The binder covered a mostly helical face of a plasmid stabilization system protein from an unclassified Olsenella, along with a short strand at the edge of that face. This surface mixed hydrophobic side chains with charged and polar ones. The binder was a nanobody, which approached it with three loops, CDR1, CDR2 and CDR3.

The target sequence, possibly one domain of the protein: MTYRVLTTPAYEERFSTVLDYRLKYYGRRSAERLVSAQEKAQSLLGGTPFMGTSLVKADTAPEPGALRWVKVERYIAVYRAIEKDEAVVLLDLFHASENWRSRVAGYLRKE

The starting nanobody: QVQLQESGGGLVQAGGSLRLSCAASERSFFAYNVGWFRQGPGKEREFAAAITSIKERTYYADSVKGRFTISRDNDKNTVYLQMNSLKPDDTAVYYCAANRGLNVDTLFDPNAYTYWGQGTQVTVSS

Co-folded model of the target and the binder:
């Protein structure tokens, strides 16, 4: 069974920002590589929704719905897999070199 | 912000052809998915064709497949819809629309599109 892969408005906005940055500074081929990497990640997540590394708070056990991440080129895509809906929801996107773990902490507190 | 302007609509006899254009002033237009939607009198807006950003994959509604061809010219920031073998049932207002959606499903859903043109009338007479 293949899960549907959905993106949030926040994810799409950040992806669009990254795409615009690469277009401006590195050109069309750089943008094509990013789009290809995103498509590949979505395909893999649809087939293997729990493949991403789990992000759990201290003292909590990982759950199927736990916040997870995968790499998309140099970026960290943060997502959840929702078993009930057979869906992967891509929540946010960060550059791997930034302090993204701190920024993603807000999602953990909102759980 | 993307501003879209359609052109090329008009009156044509059944079996004829028209080419619609959707022009944008935004330089990065090639990085948007572009869809064509149509709305006949008293009907819901329905998907006709789409072309993805950058890789330019194309998708068609079954009702137009083989007759319509979507293409893009990124140097002119323009997307075209070539409509051949037109039928009276193709009569509609045709809209172009653009989004940055990341899933194929968003290509078919008018609610997934952020920017819309004003529409151009296509009328196919018997």
């Amino acid at each position: 069974m293949t899960y549907r892969v959905l993106t949030t408005p926040a994810y799409e906005e950040r992806f669009s920002t990254v795409l615009d940055y690469r277009l401006k500074y590195y050109g069309r081929r750089s943008a094509e590589r990013l789009v290809s990497a995103q498509e590949k990640a979505q395909s893999l997540l649809g087939g293997t929704p729990f493949m991403g590394t789990s992000l759990v708070k201290a003292d909590t056990a990982p759950e199927p719905g736990a916040l997870r991440w995968v790499k998309v080129e140099r970026y960290i895509a943060v997502y959840r897999a929702i078993e009930k809906d057979e869906a992967v929801v891509l929540l946010d996107l960060f550059h791997a070199s930034e302090n993204w773990r701190s920024r993603v902490a807000g999602y953990l507190r909102k759980e | 912000q993307v501003q879209l302007q359609e052109s090329g609509g008009g009156l044509v006899q059944a079996g004829g052809s028209l080419r619609l254009s959707c022009a944008a002033s935004e330089r990065s237009f090639f990085a948007y998915n572009v869809g064509w939607f149509r709305q006949g009198p008293g009907k819901e807006r329905e998907f006709a064709a789409a072309i993805t950003s950058i890789k330019e994959r194309t998708y068609y509604a079954d009702s137009v497949k083989g007759r319509f061809t979507i293409s893009r010219d990124n140097d002119k920031n323009t997307v075209y819809l070539q409509m051949n073998s037109l039928k009276p049932d193709d009569t509609a207002v045709y809209y172009c629309a653009a989004n940055r959606g990341l899933n194929v499903d968003t290509l078919f859903d008018p609610n997934a599109y952020t920017y819309w043109g004003q529409g151009t009338q296509v009328t196919v007479s018997s």

Nothing here was measured in an experiment; all structures and binding effects were computed predictions. Residues are numbered sequentially along each chain, without an antibody numbering scheme. Each variant carried one replacement in the binder and was compared with the parent sequence, meaning the best design up to that point.

## Glutamate at position 101

The first variant had glutamate in place of Gly101, a CDR3 residue that only grazed target Glu12. When glutamate went in, predicted affinity fell sharply. No reliable bound arrangement emerged. A new negative charge beside Glu12 may have been repelled, or the loop may have needed glycine's small size and flexibility.

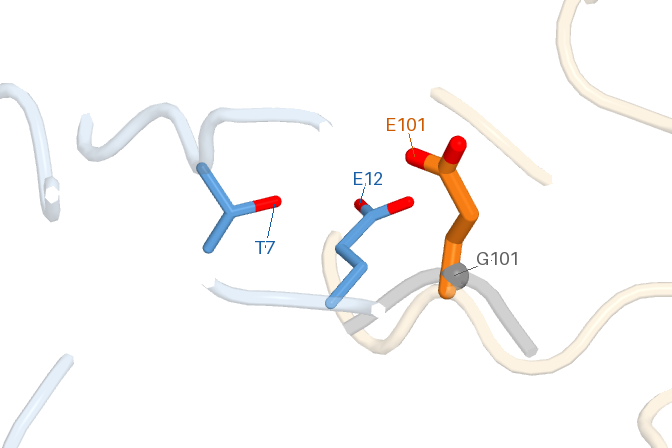
Glutamate in place of Gly101 near target Thr7 and Glu12, with the variant laid onto the parent's pose; in close-ups the old side chain is gray, the new one orange and target residues blue. Each close-up shows one of several predicted models, with close polar atoms joined by dashes; the text counts only contacts that most of the models share.

## Serine at position 100

Next came serine in place of Arg100 in CDR3. The arginine formed a salt bridge with target Asp20 and hydrogen bonds to target Ser16, including its backbone. The prediction was that serine greatly weakened binding. The binder could not be placed with confidence, probably because a short, neutral side chain could not supply that network.

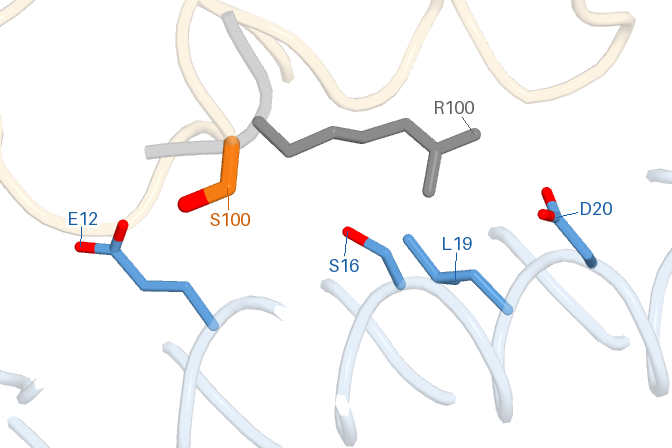
Serine in place of Arg100, with target Glu12, Ser16, Leu19 and Asp20.

## Methionine at position 31

This variant had methionine in place of the binder's Ala31, which brushed target Leu19 from CDR1. The replacement was evaluated for its predicted effect on binding, and the call was neutral. Methionine packed against Leu19, but the fuller contact brought no evident benefit, so the parent sequence kept alanine.

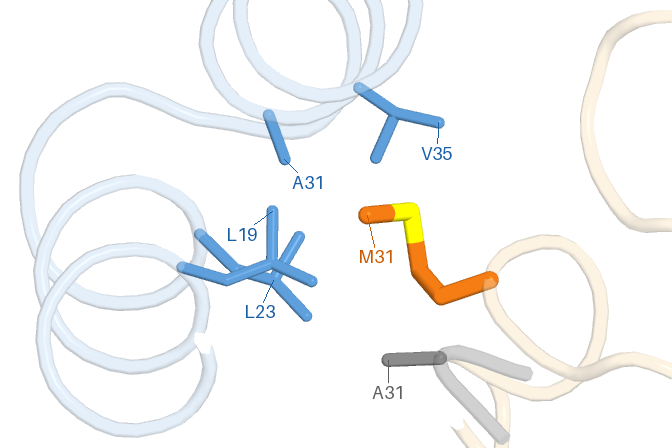
Methionine in place of binder Ala31, with target Leu19, Leu23, Ala31 and Val35.

## Leucine at position 103

In CDR3, leucine went in place of Asn103, which lightly touched the target strand at Val5, Leu6 and Thr7. The computed verdict on this target was a probable improvement. Leucine packed against all three, suggesting that this largely nonpolar edge preferred a hydrocarbon to an amide.

Elsewhere, binder Ile54 gained contact with target Leu23, and binder Lys55 with target Val35. Binder Arg100 lost a hydrogen bond to target Ser16, and binder Leu102 left target Gln38. This variant became the parent sequence.

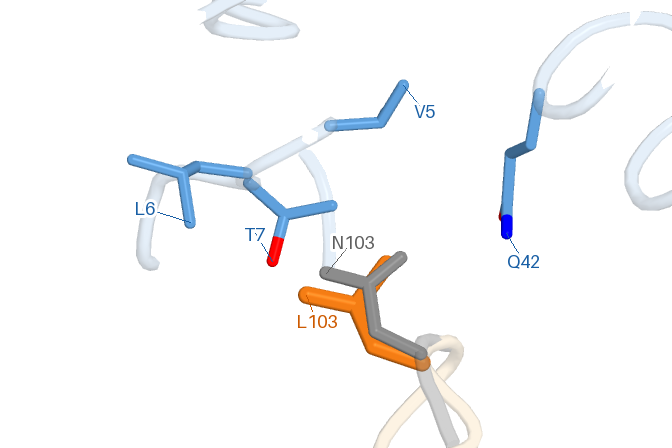
Leucine in place of Asn103, with target Val5, Leu6, Thr7 and Gln42.

## Proline at position 31

Proline was tried in place of the binder's Ala31, which now skimmed target Asp20 and Leu23. With proline in the binder, predicted affinity fell. The same faint contacts remained, so they did not explain the loss. Since methionine had been tolerated, proline's restriction of the loop backbone was a plausible cause.

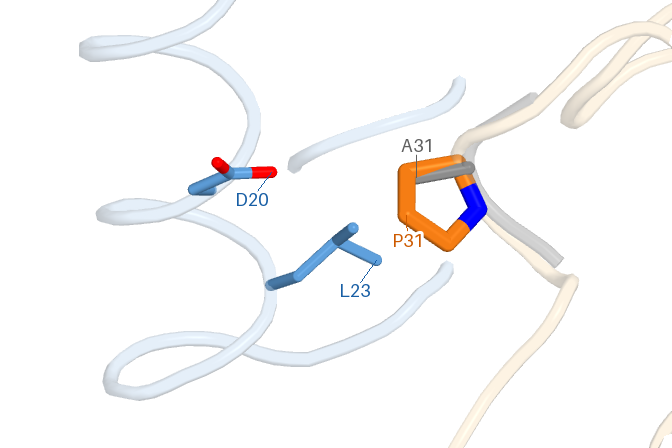
Proline in place of binder Ala31, with target Asp20 and Leu23.

## Asparagine at position 105

This variant had asparagine in place of Asp105, a CDR3 residue with no lasting target contact. The replacement was expected to weaken binding greatly. Asparagine made no lasting contact either, leaving the interface without an explanation. The aspartate's charge may have helped hold the loop in shape.

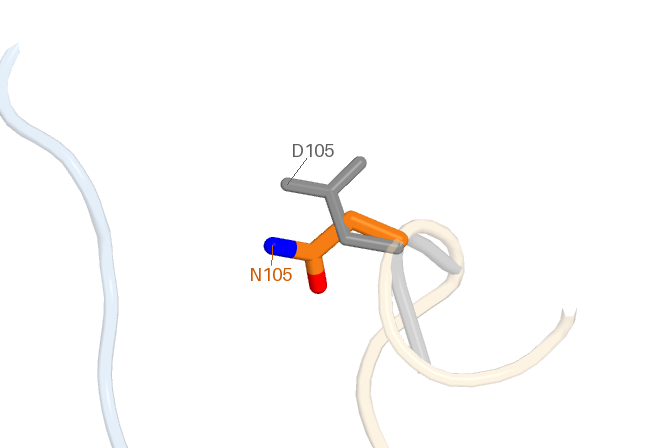
Asparagine in place of Asp105, with no target residue close enough to draw.

## Isoleucine at position 56

In CDR2, isoleucine went in place of Glu56, which formed a salt bridge with target Arg28. The computed call was strongly unfavorable. Isoleucine found no steady partner, and binder Ile54 lost its packing against target Leu19 and Leu23 and its backbone hydrogen bond to Arg28.

Binder Lys55, Arg100 and Leu102 gained contacts with target Glu39, Ser16 and Gln38, respectively, without making up the loss. The salt bridge had probably helped seat the neighboring part of CDR2.

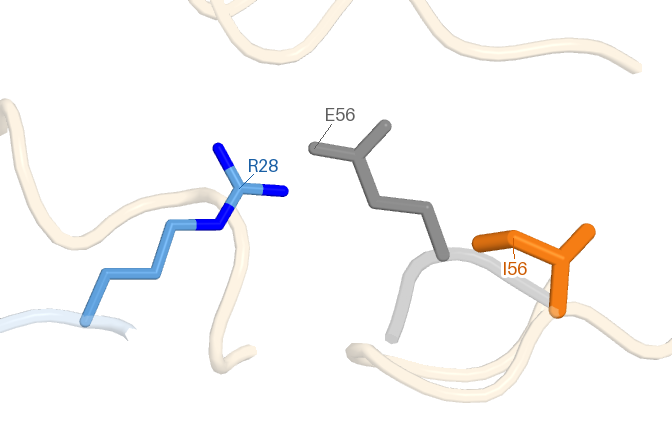
Isoleucine in place of Glu56, with target Arg28.

## Methionine at position 102

Next was methionine in place of Leu102. This CDR3 leucine lay against target Tyr11 and Phe15, and its backbone hydrogen-bonded to target Gln42. The predicted result was a severe impairment, with no dependable model of the complex. Both residues are hydrophobic, so leucine's branched, less flexible shape may have been what suited this aromatic patch.

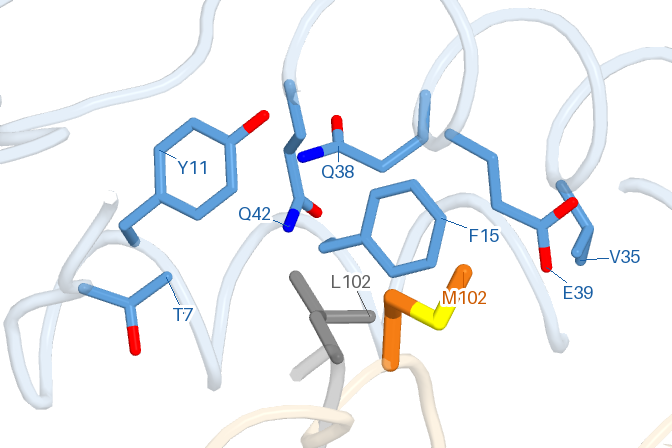
Methionine in place of Leu102, with target Thr7, Tyr11, Phe15, Val35, Gln38, Glu39 and Gln42.

## Lysine at position 100

Lysine was tried in place of Arg100, which rested on target Ser16 and paired with target Asp20. When lysine went in, predicted affinity dropped steeply, and no convincing pose was found. Positive charge alone was apparently insufficient. Arginine's flat guanidinium group can donate hydrogen bonds across a wider span than lysine's amine.

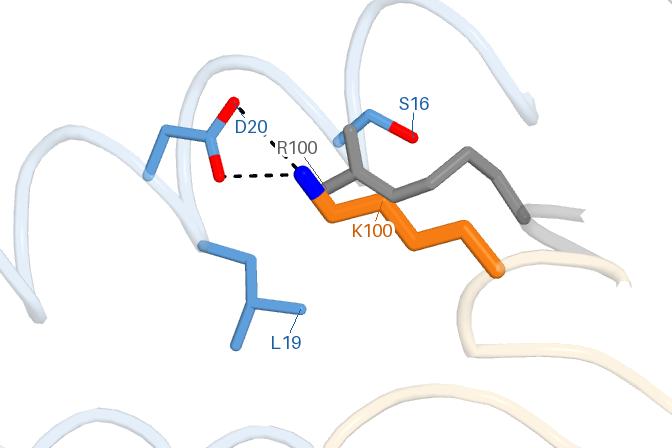
Lysine in place of Arg100, with target Ser16, Leu19 and Asp20.

## Asparagine at position 28

In CDR1, asparagine went in place of Ser28, which had no consistent contact with the target. The prediction was that it strengthened binding. Asparagine hydrogen-bonded to target Asp20, presumably because its longer side chain brought a donor within reach of the carboxylate. The replacement joined Leu103 in the parent sequence.

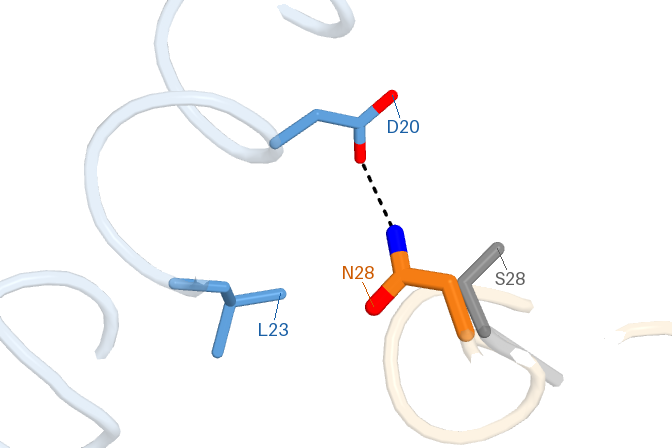
Asparagine in place of Ser28, with target Asp20 and Leu23.

## Isoleucine at position 30

This variant had isoleucine in place of Phe30, a CDR1 residue that packed against target Leu23. On evaluation, the predicted effect was favorable. Isoleucine touched both Leu23 and target Arg28. A compact, branched hydrocarbon may have fitted between them better than a flat ring, and it was carried into the parent sequence.

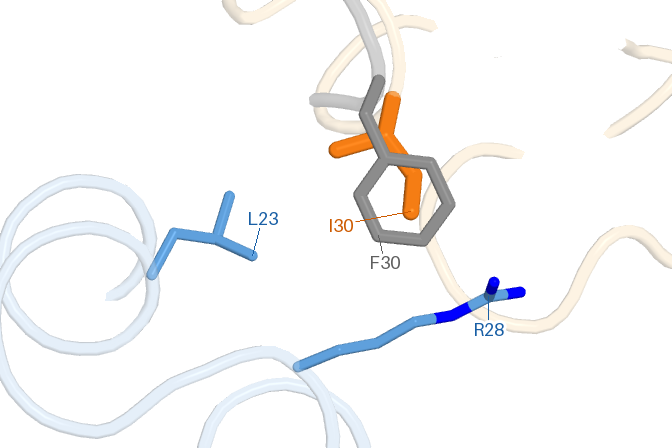
Isoleucine in place of Phe30, with target Leu23 and Arg28.

## Lysine at position 57

In CDR2, lysine went in place of Arg57, the salt-bridge partner of target Glu39. The computed verdict was a probable wash. Lysine kept the bridge, suggesting that either positive group served here, unlike at position 100. The parent sequence retained arginine.

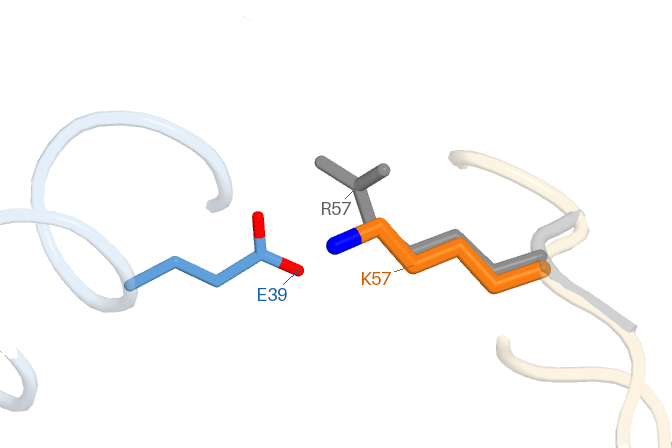
Lysine in place of Arg57, with target Glu39.

## Isoleucine at position 100

Isoleucine was tried in place of Arg100, which paired with target Asp20, packed against target Ser16 and hydrogen-bonded to that serine's backbone. With this replacement, predicted affinity fell a long way.

The binder shifted, and isoleucine settled against target Glu12 and Phe15. Binder Lys55 lost target Val35, and binder Leu103 lost target Leu6. Together with the serine and lysine variants, this suggested that arginine's polar network held the binder in position.

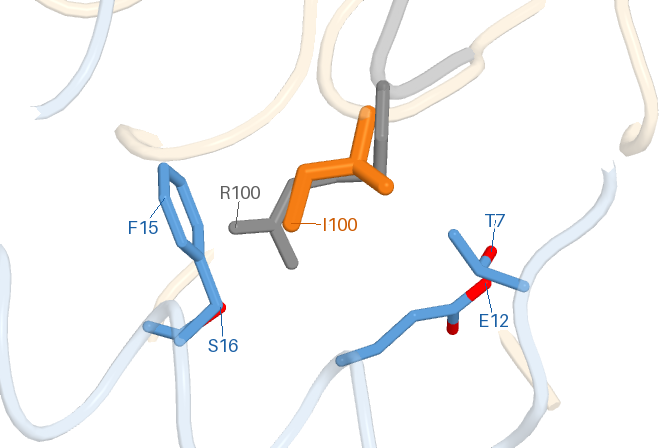
Isoleucine in place of Arg100, with target Thr7, Glu12, Phe15 and Ser16 and the old binder laid onto the new pose.

## Tyrosine at position 102

Next came tyrosine in place of Leu102, which now packed against target Tyr11, Glu12 and Phe15. Tyrosine was expected to weaken binding considerably. It kept Phe15, reached target Leu19, and hydrogen-bonded to target Ser16 and, through its backbone, to target Gln42. It also left Tyr11 and Glu12, so the longer side chain seemed to have traded a close fit for less useful contacts.

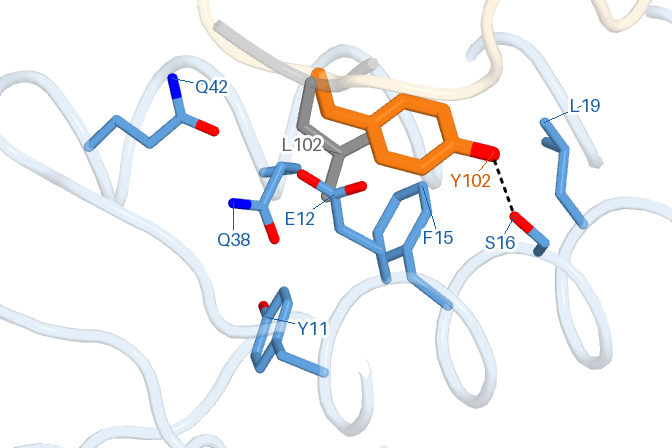
Tyrosine in place of Leu102, with target Tyr11, Glu12, Phe15, Ser16, Leu19, Gln38 and Gln42.

## Tryptophan at position 30

This variant had tryptophan in place of Ile30, which sat against target Leu23 and Arg28. The computed call was decidedly unfavorable. Tryptophan kept both contacts and added target Glu32, but the binder moved. Binder Ile54 came away from target Leu23 and Ala31, and binder Lys55 from target Val35. The bulky ring probably displaced CDR2.

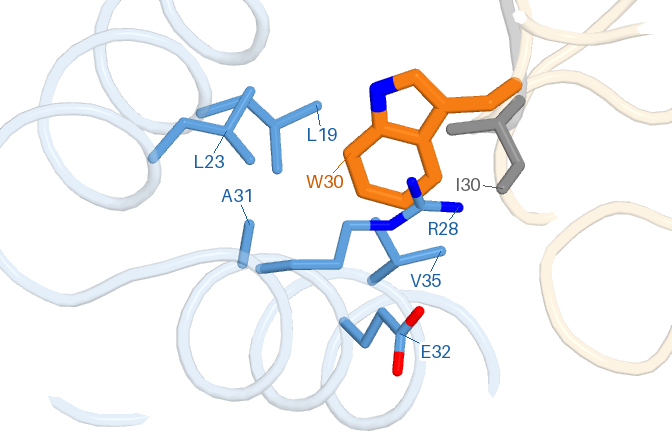
Tryptophan in place of Ile30, with target Leu19, Leu23, Arg28, Ala31, Glu32 and Val35 and the old binder laid onto the new pose.

## Arginine at position 30

Arginine was also tried in place of Ile30, with its contacts to target Leu23 and Arg28. The predicted result was a probable impairment. The new side chain touched only Leu23. Repulsion from the target's arginine was a likely reason, along with the loss of compact hydrophobic packing.

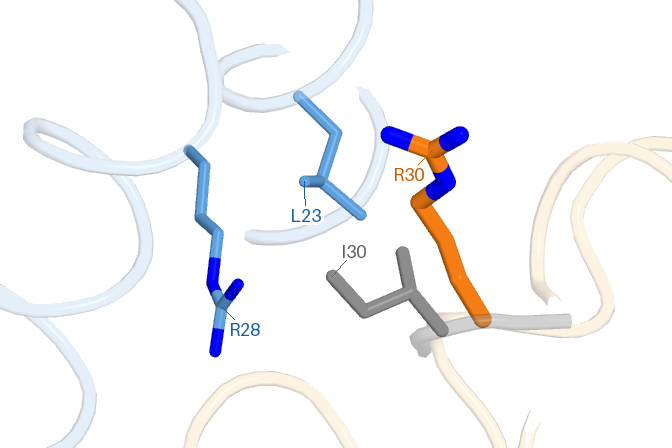
Arginine in place of Ile30, with target Leu23 and Arg28.

## Phenylalanine at position 102

Phenylalanine went in place of Leu102, again starting from contacts with target Tyr11, Glu12 and Phe15. With phenylalanine in the binder, predicted affinity fell, though less than with methionine or tyrosine. The ring kept all three contacts and added target Thr7 and Gln38, so lost contacts could not explain the result. Leucine's shape may simply have fitted with less strain.

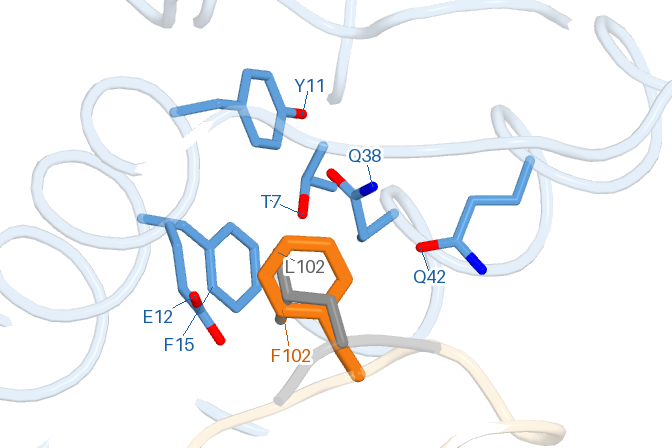
Phenylalanine in place of Leu102, with target Thr7, Tyr11, Glu12, Phe15, Gln38 and Gln42.

## The resulting design and its interface

The best design combined leucine in place of Asn103, asparagine in place of Ser28 and isoleucine in place of Phe30. It was predicted to bind far better than the starting nanobody, with a confidently modelled interface.

Its sequence: QVQLQESGGGLVQAGGSLRLSCAASERNFIAYNVGWFRQGPGKEREFAAAITSIKERTYYADSVKGRFTISRDNDKNTVYLQMNSLKPDDTAVYYCAANRGLLVDTLFDPNAYTYWGQGTQVTVSS

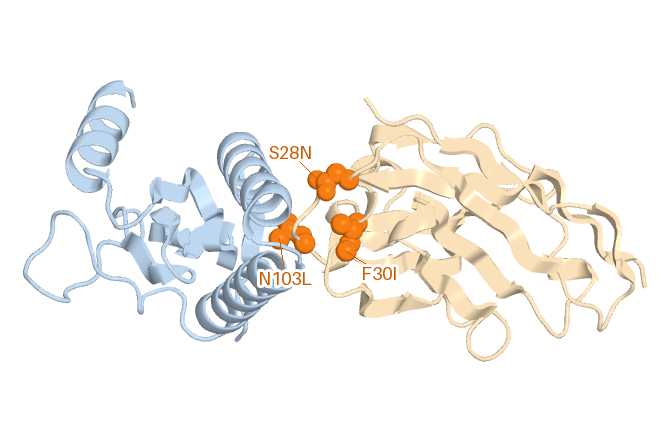
The whole final complex, with the target pale blue, the binder pale orange and the side chains that differ from the start as orange spheres.

In CDR3, the predictions favored arginine at 100 for target Ser16 and Asp20, and leucine at 102 for target Tyr11, Glu12 and Phe15. Neither tolerated any replacement tried. They also favored a hydrophobic residue at 103, where leucine ultimately packed against target Leu6.

In CDR1, they favored a hydrogen-bond donor at 28 that reached target Asp20, and a compact hydrophobic residue at 30 against target Leu23 and Arg28. In CDR2, they favored glutamate at 56 for target Arg28, and either arginine or lysine at 57 for target Glu39. Binder Ile54 covered target Leu19, Leu23, Ala31, Glu32 and Val35, while binder Lys55 engaged target Val35, Ser36 and Glu39, although neither was varied.

The predictions argued against glutamate at 101, proline at 31, great bulk or positive charge at 30, and asparagine at 105, even though that position made no steady contact. Overall, they favored well-fitted aliphatic side chains among specific polar pairs, and did not reward a larger side chain merely for touching more of the target.